The binder covers a patch where helices meet an exposed strand on a PqqD family protein from a Gammaproteobacteria bacterium. The helices offer mostly hydrophobic side chains with a glutamine and a glutamate among them, while the strand offers backbone groups and polar side chains. The binder is a nanobody of 119 residues that reaches this surface mainly through its CDR3 loop.

Target sequence: MYPKQRDGITIQAVGDEMVVLDQDNDQIHQLNATASLILSHCDGEQSELMIADELVRQFDIDQGAAISDVQNAIVQLRELALVH

Starting nanobody: EVQLVESGGGLVQPGGSLRLSCAASGRSISTLDMGWFRQAPGQEREFVALINPSGSSTDYSDSAKGRFTISRDNAKNTVYLQMNSLKPEDTGVYFCAARIPILVEFQYWGQGTQVTVSS

This is the structural model for those sequences.
């Protein structure tokens, strides 16, 4: 239900971006700043709306745009198998 | 799983124009960032232009600004690069590339099309 990082990844912050090592699949991903913030809140205990509120606060953007950005990012993070 | 095929390269005089096309197959590009890169002999591949999935946002290298225009037609699964006011330094192989928008690196690349600007 709520997005949660998969247990088999290691995350390292590089500035406002994250480098994600997926050792199970031998993949390395560098996420942009927005996706990095979203991934950092994917702990299985925060809804997409709660994560969107954090985007609004951190990036000073419209709430509707933040909700759309989070929804799109979660779909893409699941496509990469970084989030449940 | 997405294949990209560039076309439209050729020989052109300085000051001339070319329009490159990038036909995608295997997957819709409607959710992907699309870009153009180029490589001159003996040089590293360099960024030229970027367009987001909807086409609402574009970005250009300093050398491309004002002369090149990236566009996309998601219904045709195709990306274009209109190149005007071409200069000899624009000579190189032009590559179409695609990425999932949350990623920094481009994941899918075409084989390239040669552009030669020479009198």
């Amino acid at each position: 239900m709520y997005p949660k990082q998969r247990d088999g990844i290691t995350i390292q912050a590089v500035g406002d971006e994250m480098v994600v090592l997926d050792q199970d699949n031998d993949q390395i991903h560098q996420l942009n700043a927005t996706a990095s913030l979203i991934l950092s809140h994917c702990d299985g205990e925060q809804s997409e709306l709660m994560i969107a509120d954090e985007l609004v606060r951190q990036f000073d953007i419209d709430q509707g745009a933040a909700i759309s950005d989070v929804q799109n990012a979660i779909v893409q993070l699941r496509e990469l198998a970084l989030v449940h | 799983e997405v294949q990209l095929v560039e076309s439209g390269g050729g020989l052109v005089q300085p000051g001339g124009s070319l329009r490159l096309s990038c036909a995608a197959s295997g997957r819709s590009i409607s959710t992907l960032d699309m870009g153009w890169f180029r490589q001159a002999p003996g040089q590293e591949r360099e960024f030229v232009a970027l367009i987001n999935p909807s086409g609402s946002s574009t970005d250009y290298s300093d050398s491309a600004k004002g002369r090149f225009t990236i566009s996309r037609d998601n219904a045709k699964n195709t990306v274009y690069l209109q190149m005007n006011s071409l200069k000899p330094e624009d000579t190189g192989v032009y590559f179409c590339a695609a990425r999932i928008p949350i990623l920094v690196e481009f994941q899918y690349w075409g084989q390239g099309t040669q552009v030669t600007v020479s009198s």

All structures here are models, and calculation, not experiment, decides whether an edit strengthens, weakens or preserves binding. Residues are numbered sequentially along each chain, not by an antibody scheme. Every edit is to the nanobody, and each step is compared with the current lead, initially the starting design.

## Step 1: Pro101 and Glu105

The binder's Pro101 rests on the target's Gln76 and hydrogen-bonds through its backbone to Asn32, while Glu105 only grazes the target's Gln30. What do P101N and E105H do together?

Prediction: The modelled interface deteriorates. Asn101 keeps the bond to Asn32 and adds hydrogen bonds to Gln76, and His105 bonds to Gln30. These gains do not explain the result. Losing proline's restraint on the loop may outweigh them, but either edit could be responsible.

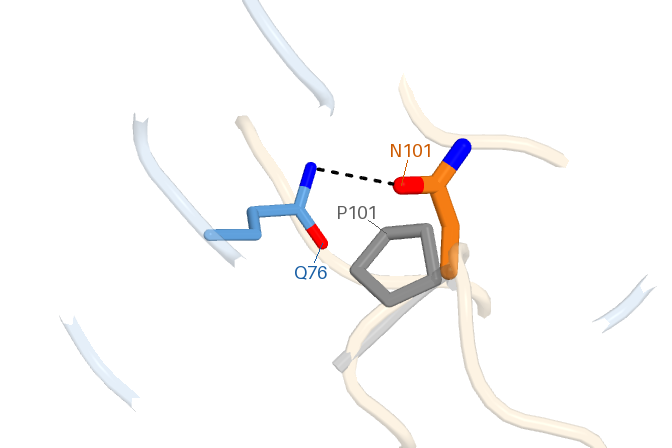
Close-up of P101N beside Gln76, with the old side chain gray, the new one orange and target residues blue. The close-ups each come from a single predicted structure, whose polar contacts are dashed; a bond that most other predictions lack is treated as absent in the text.

## Step 2: Ile100 and Ile102

The binder's Ile100 lies against the target's Gln76 and Leu80. Ile102 nestles among the target's Leu31, Ala35, Ala73, Gln76, Leu77 and Leu80, its backbone bonded to Asn32 and Gln76. How do I100Q and I102W fare?

Prediction: The pair is strongly disfavored by the calculation, which finds no reliable binding arrangement. Tryptophan is probably too large for this pocket, though the polar glutamine may contribute.

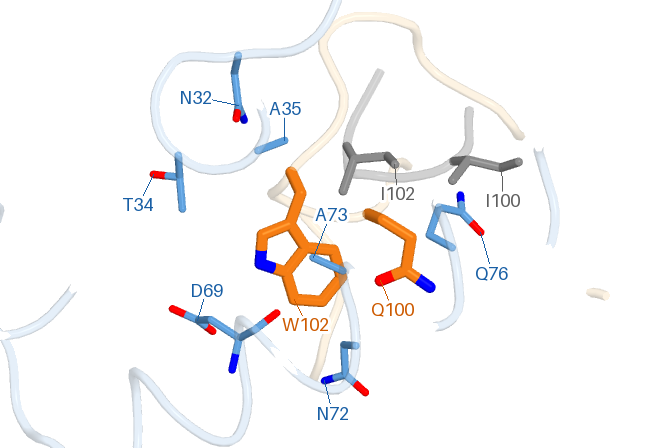
I102W and I100Q near the target's Asn32, Ala35, Ala73 and Gln76.

## Step 3: Arg99 and Glu105

The binder's Arg99 has no lasting contact with the target, and Glu105 just brushes the target's Gln30. What follows from R99K with E105N?

Prediction: The pair is predicted to be helpful and is carried forward in the current lead. Lys99 still makes no steady contact, and Asn105 still only skims Gln30, so the contacts offer no explanation. Removing a negative charge near an acidic target might help, but neither edit is tested alone.

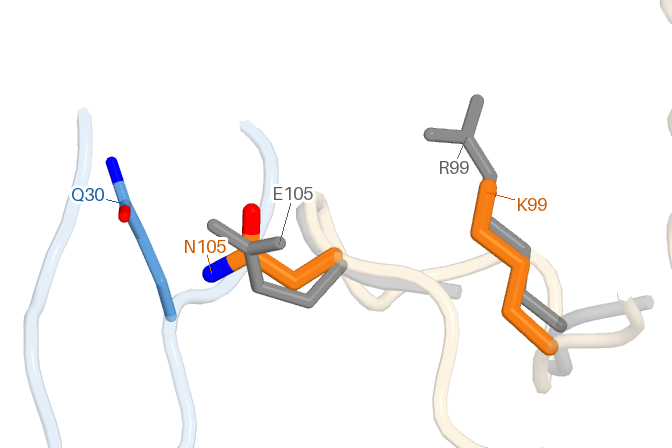
E105N and R99K, with the target's Gln30.

## Step 4: Pro101 and Asn105

In the current lead, Pro101 leans on the target's Gln76 and Asn105 lightly touches its Gln30. What is the effect of P101L and N105D?

Prediction: The modelled interface deteriorates sharply, and the nanobody cannot be placed with confidence. Leucine may loosen the loop, while aspartate restores the negative charge just removed. Their shares cannot be separated.

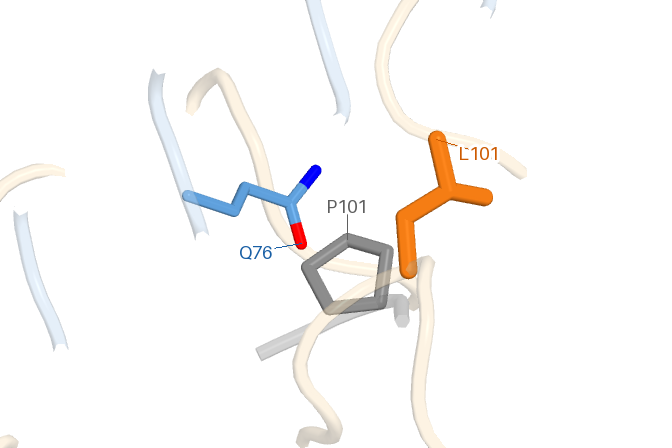
P101L beside the target's Gln76.

## Step 5: Pro101 and Ile102

The binder's Pro101 meets the target's Gln76, and Ile102 fills the adjoining hydrophobic pocket. How does the design respond to P101R and I102Y?

Prediction: These edits are predicted to be very harmful, leaving no dependable model of the complex. A flexible arginine and a bulky ring with a hydroxyl group probably suit this compact loop tip poorly.

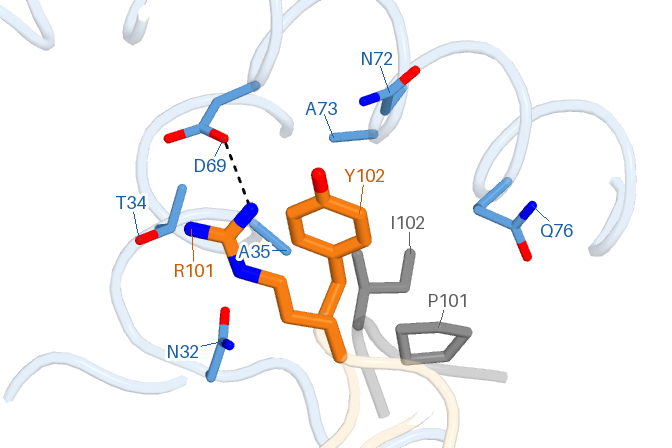
I102Y and P101R near the target's Asn32, Ala35, Ala73 and Gln76.

## Step 6: Arg27 and Pro101

The binder's Arg27, in CDR1, forms a salt bridge with the target's Glu79, and Pro101 contacts Gln76. What happens with R27K and P101I?

Prediction: The calculation strongly disfavors the pair, and the docking becomes uncertain. Lysine keeps the charge but has less reach than arginine, and isoleucine cannot fix the backbone as proline does. Either could matter.

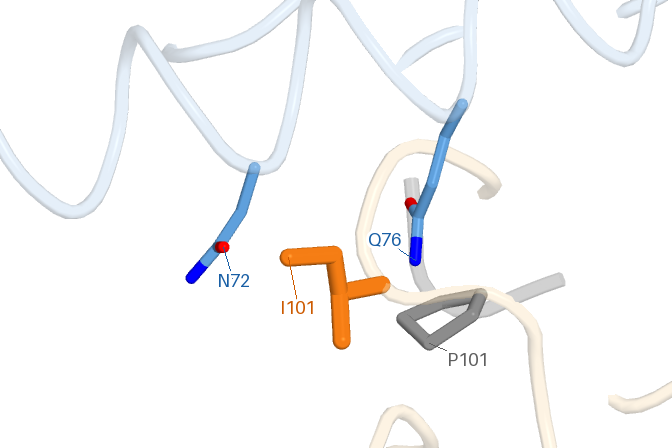
P101I with the target's Asn72 and Gln76.

## Step 7: Pro101

The ring of the binder's Pro101 sits against the target's Gln76. What does P101Y do by itself?

Prediction: It is predicted to be very harmful. The nanobody shifts, with Tyr101 lying against the target's Thr34, Asp69 and Ala73 and bonding through its backbone to Asn32. The binder's Thr31 and Ser54 gain hydrogen bonds to the target's Asn72 and Asp69, respectively.

However, the Arg27 salt bridge disappears, Ile100 leaves the target's Leu80, and Leu103 leaves its His29. The large ring seems to find room only by displacing more valuable contacts.

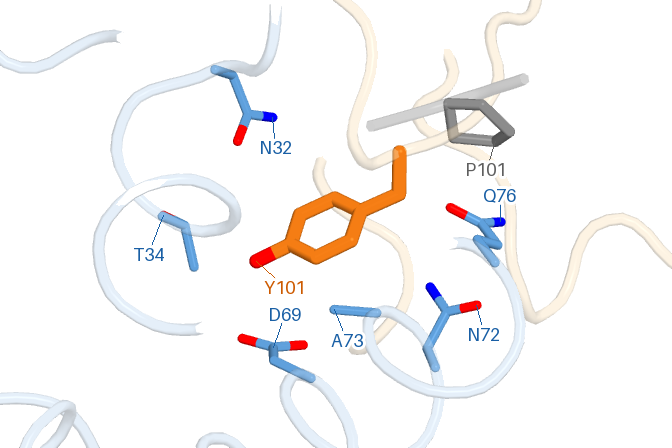
P101Y among the target's Asn32, Thr34, Asp69, Asn72, Ala73 and Gln76.

## Step 8: Leu103

The binder's Leu103 lies against the target's His29 and Leu80. How does L103D compare?

Prediction: The modelled interface deteriorates greatly. Asp103 still touches His29 and gains a hydrogen bond to it, but loses Leu80. That bond probably cannot repay the lost hydrophobic contact and the cost of partly burying a charge.

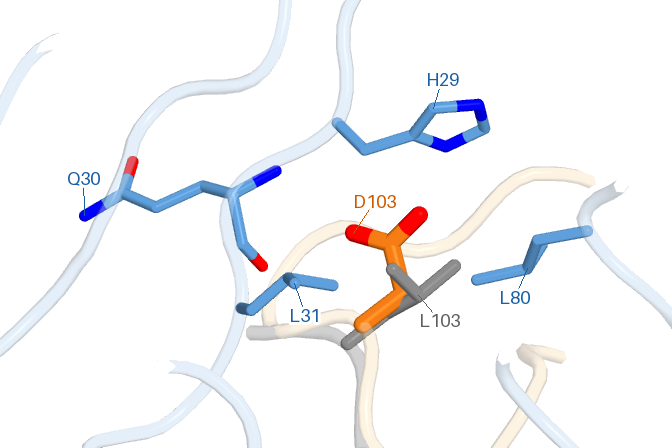
L103D with the target's His29, Gln30, Leu31 and Leu80.

## Step 9: Pro101 and Asn105

The binder's Pro101 contacts the target's Gln76, while Asn105 hardly reaches Gln30. What comes of P101V and N105L?

Prediction: The pair is disfavored by the calculation. Val101 bonds through its backbone to the target's Asn32 but no longer rests on Gln76, and Leu105 remains marginal. The binder's Arg27 also loses its salt bridge to Glu79, suggesting that changes in CDR3 can disturb how CDR1 sits.

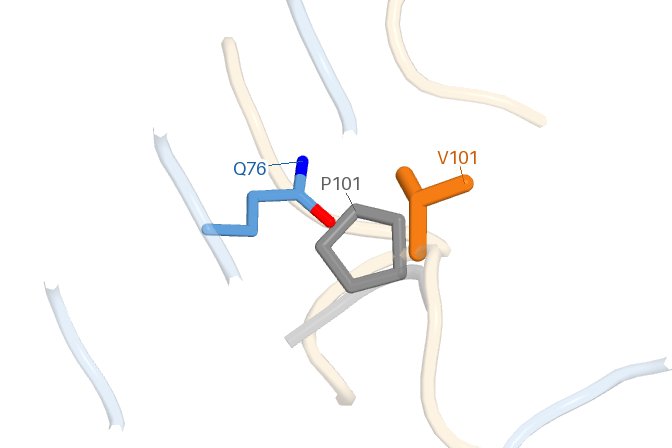
P101V beside the target's Gln76.

## Step 10: Leu103 and Asn105

The binder's Leu103 spans the target's His29 and Leu80, and Asn105 grazes Gln30. What do L103I and N105Q change?

Prediction: Together they are predicted to be harmful. Ile103 keeps both of leucine's partners, while Gln105 has no persistent contact. Isoleucine's branching near the backbone may fit less well, or the longer amide may be poorly placed, but the contacts do not settle which.

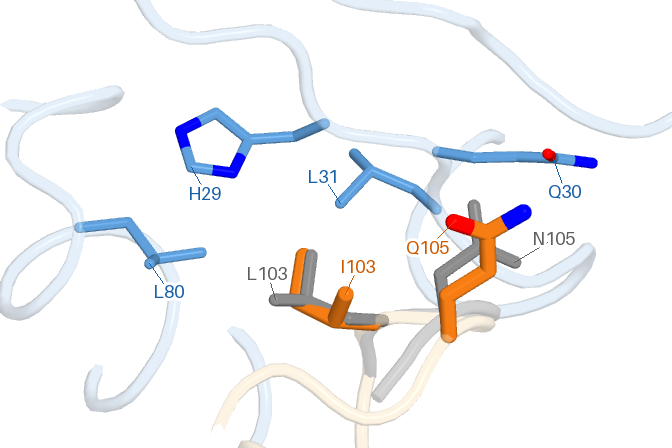
L103I and N105Q with the target's His29, Gln30, Leu31 and Leu80.

## Step 11: Pro101 and Leu103

The binder's Pro101 touches the target's Gln76, and Leu103 covers His29 and Leu80. Where do P101S and L103N lead?

Prediction: The calculation heavily disfavors them and settles on no trustworthy placement. Both edits make nonpolar residues polar, which probably sacrifices hydrophobic contact, and serine may also free the backbone.

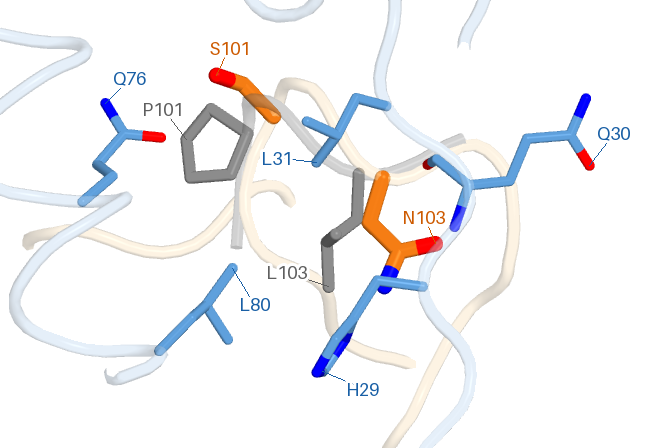
P101S and L103N, overlaid on the current lead's pose, with the target's His29, Gln76 and Leu80.

## Step 12: Leu103

The binder's Leu103 presses against the target's His29 and Leu80. What is the result of L103F alone?

Prediction: The modelled interface deteriorates severely, with no well-defined way of binding. Hydrophobicity alone appears insufficient here, and the broad, flat ring may not fit the space that leucine occupies.

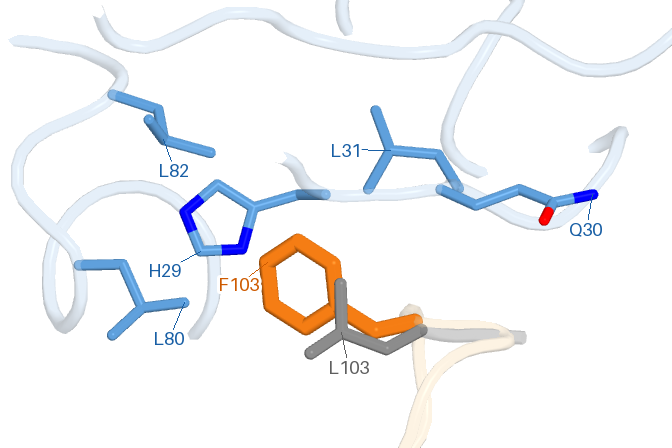
L103F near the target's His29, Leu31, Leu80 and Leu82.

## Step 13: Ile102

The binder's Ile102 occupies the pocket lined by the target's Leu31, Ala35, Ala73, Leu77 and Leu80. How does I102M perform?

Prediction: The edit is predicted to be very harmful, and the binder's position becomes unreliable. Methionine is similar in volume but unbranched and flexible. Isoleucine's shape probably both fills the pocket and holds the backbone extended for bonding to the target's Asn32.

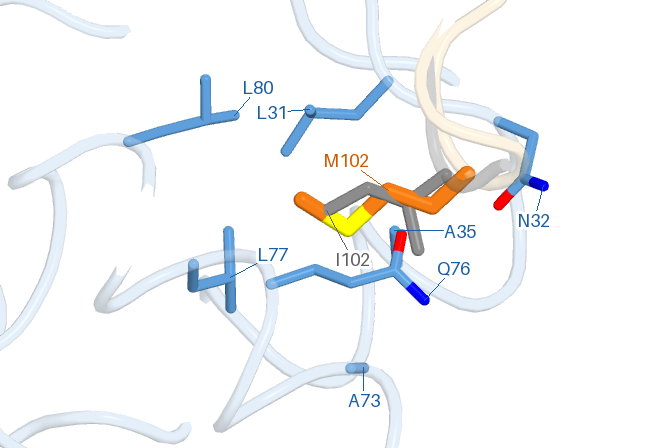
I102M among the target's Leu31, Asn32, Ala35, Ala73, Gln76, Leu77 and Leu80.

## Step 14: Arg27 and Ile102

The binder's Arg27 pairs with the target's Glu79, and Ile102 sits in the pocket. What do R27K and I102L bring?

Prediction: The pair is strongly disfavored by the calculation, and no convincing complex emerges. Leucine only moves isoleucine's branch point, which may be enough to spoil the fit, as step 13 would suggest. A weaker salt bridge from lysine could also contribute.

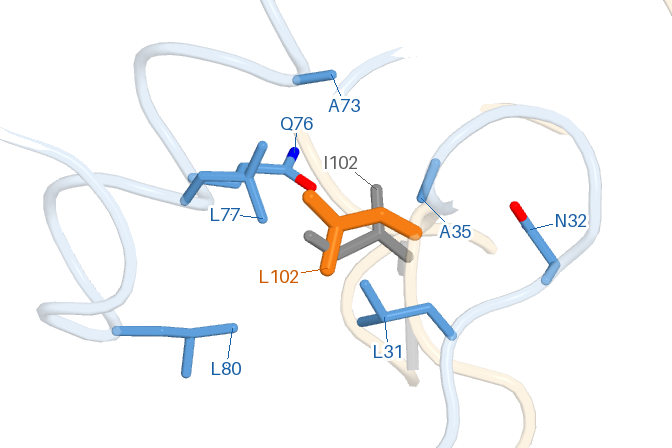
I102L in the pocket formed by the target's Leu31, Ala35, Ala73, Leu77 and Leu80.

## Step 15: Arg27 and Ile102

With the binder's Arg27 bridging to the target's Glu79 and Ile102 enclosed by mostly nonpolar residues, what is the effect of R27M and I102D?

Prediction: The modelled interface deteriorates drastically, leaving the binding geometry unresolved. Methionine cannot form a salt bridge, and aspartate would bring a charge into a hydrophobic hollow. Both are likely to be costly.

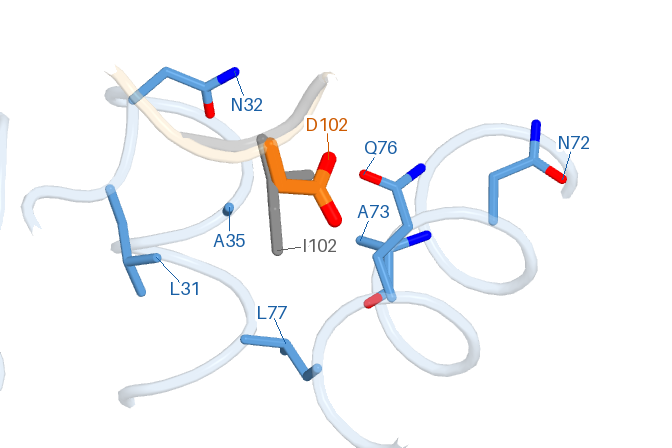
I102D, overlaid on the current lead's pose, near the target's Leu31, Ala35, Ala73 and Leu77.

## Step 16: Ile100 and Val104

The binder's Ile100 rests on the target's Gln76 and Leu80. Val104 touches the target's Gln30 and Asn32 and pairs backbone to backbone with Gln30. How do I100Y and V104T turn out?

Prediction: The modelled interface improves, and both edits join the current lead. Tyr100 keeps isoleucine's partners and also lies against Glu79, hydrogen-bonding to it. Thr104 retains the backbone pairing and adds bonds to Gln30's backbone and side chain.

The binder's Asn105 now settles against Gln30 and bonds to the backbone of the target's Ile28 and Gln30, although Ile102 loses contact with Leu31. Each edit seems to preserve useful shape while offering a hydroxyl to a polar neighbor, but neither can be credited alone.

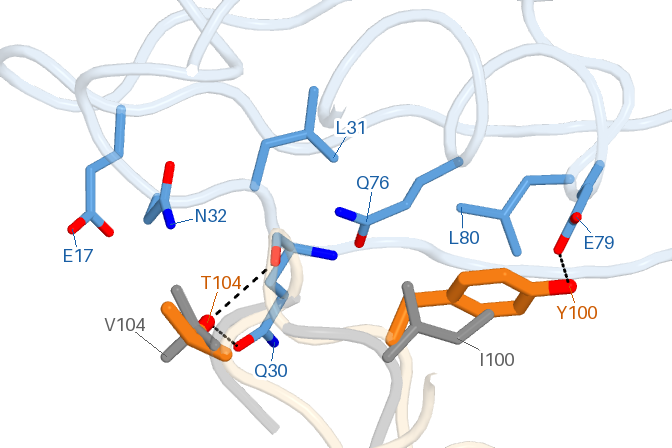
V104T and I100Y with the target's Gln30, Asn32, Gln76, Glu79 and Leu80.

## Step 17: Tyr100

The binder's Tyr100 covers the target's Gln76, Glu79 and Leu80 and hydrogen-bonds to Glu79. What does Y100K do?

Prediction: It is predicted to be harmful. Lys100 forms a salt bridge with Glu79 and still touches Gln76 and Leu80, and Pro101 regains its backbone bond to Asn32. However, the binder's Gln107 loses a hydrogen bond to the target's His29. An exposed salt bridge is probably worth less here than the ring's broad contact.

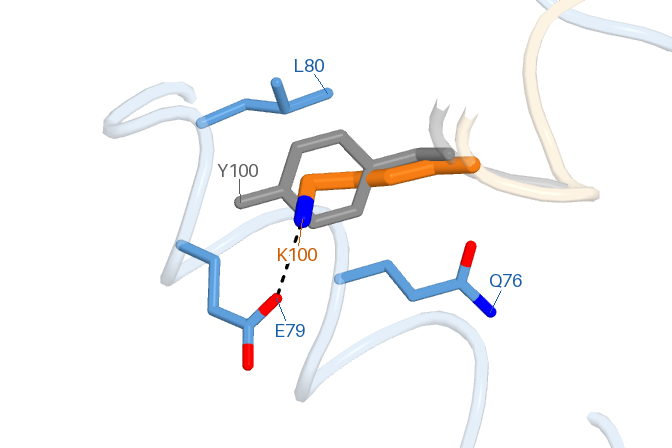
Y100K with the target's Gln76, Glu79 and Leu80.

## Step 18: Gln107

In the current lead, Gln107 hydrogen-bonds to the target's His29. What follows from Q107E?

Prediction: The edit is favored by the calculation and is kept. Glu107 preserves the hydrogen bond and also rests against His29. A carboxylate is a stronger acceptor than an amide and may be further attracted if the histidine is partly protonated.

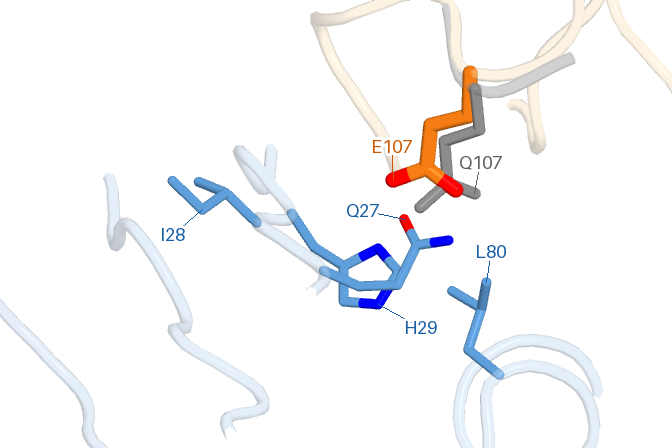
Q107E near the target's Gln27, Ile28, His29 and Leu80.

## What the target wants from a binder

The best design overall carries R99K, I100Y, V104T, E105N and Q107E. It is predicted to bind far better than the start, and its interface is modelled with confidence.

Final nanobody: EVQLVESGGGLVQPGGSLRLSCAASGRSISTLDMGWFRQAPGQEREFVALINPSGSSTDYSDSAKGRFTISRDNAKNTVYLQMNSLKPEDTGVYFCAAKYPILTNFEYWGQGTQVTVSS

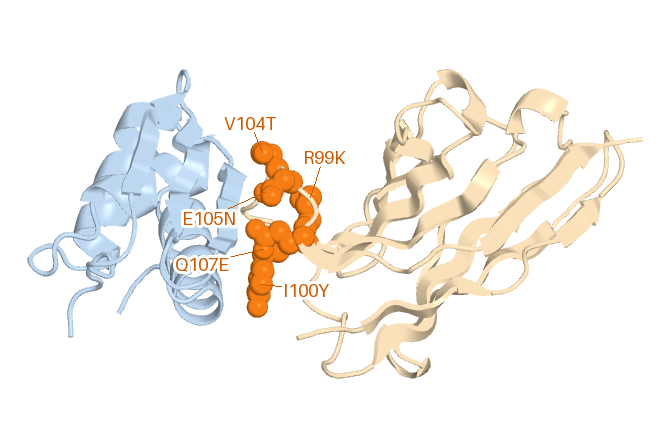
The final complex, with the target pale blue, the binder pale orange and side chains that differ from the start as orange spheres.

The predictions favor a precisely shaped hydrophobic center. The binder's Ile102 fills the pocket at the target's Ala35, Ala73, Gln76 and Leu77, Leu103 covers Leu80, and Pro101 probably holds the loop in shape. Every variant altering one of these positions fares worse, though many carry another edit.

Around this center, the predictions favor well-placed polar groups. On the helical side, the binder's Tyr100 lies across the target's Gln76, Glu79 and Leu80, and Arg27 pairs with Glu79, although Arg27 is never changed alone. Along the strand, the binder's small polar Thr104 and Asn105 bond to the target's backbone at Gln30 and Ile28, and the acidic Glu107 engages His29.

The models argue against aromatic bulk at binder positions 101 to 103, buried charge, and even similarly sized substitutes for Ile102. They also disfavor giving up a close-fitting contact for an extra hydrogen bond or salt bridge.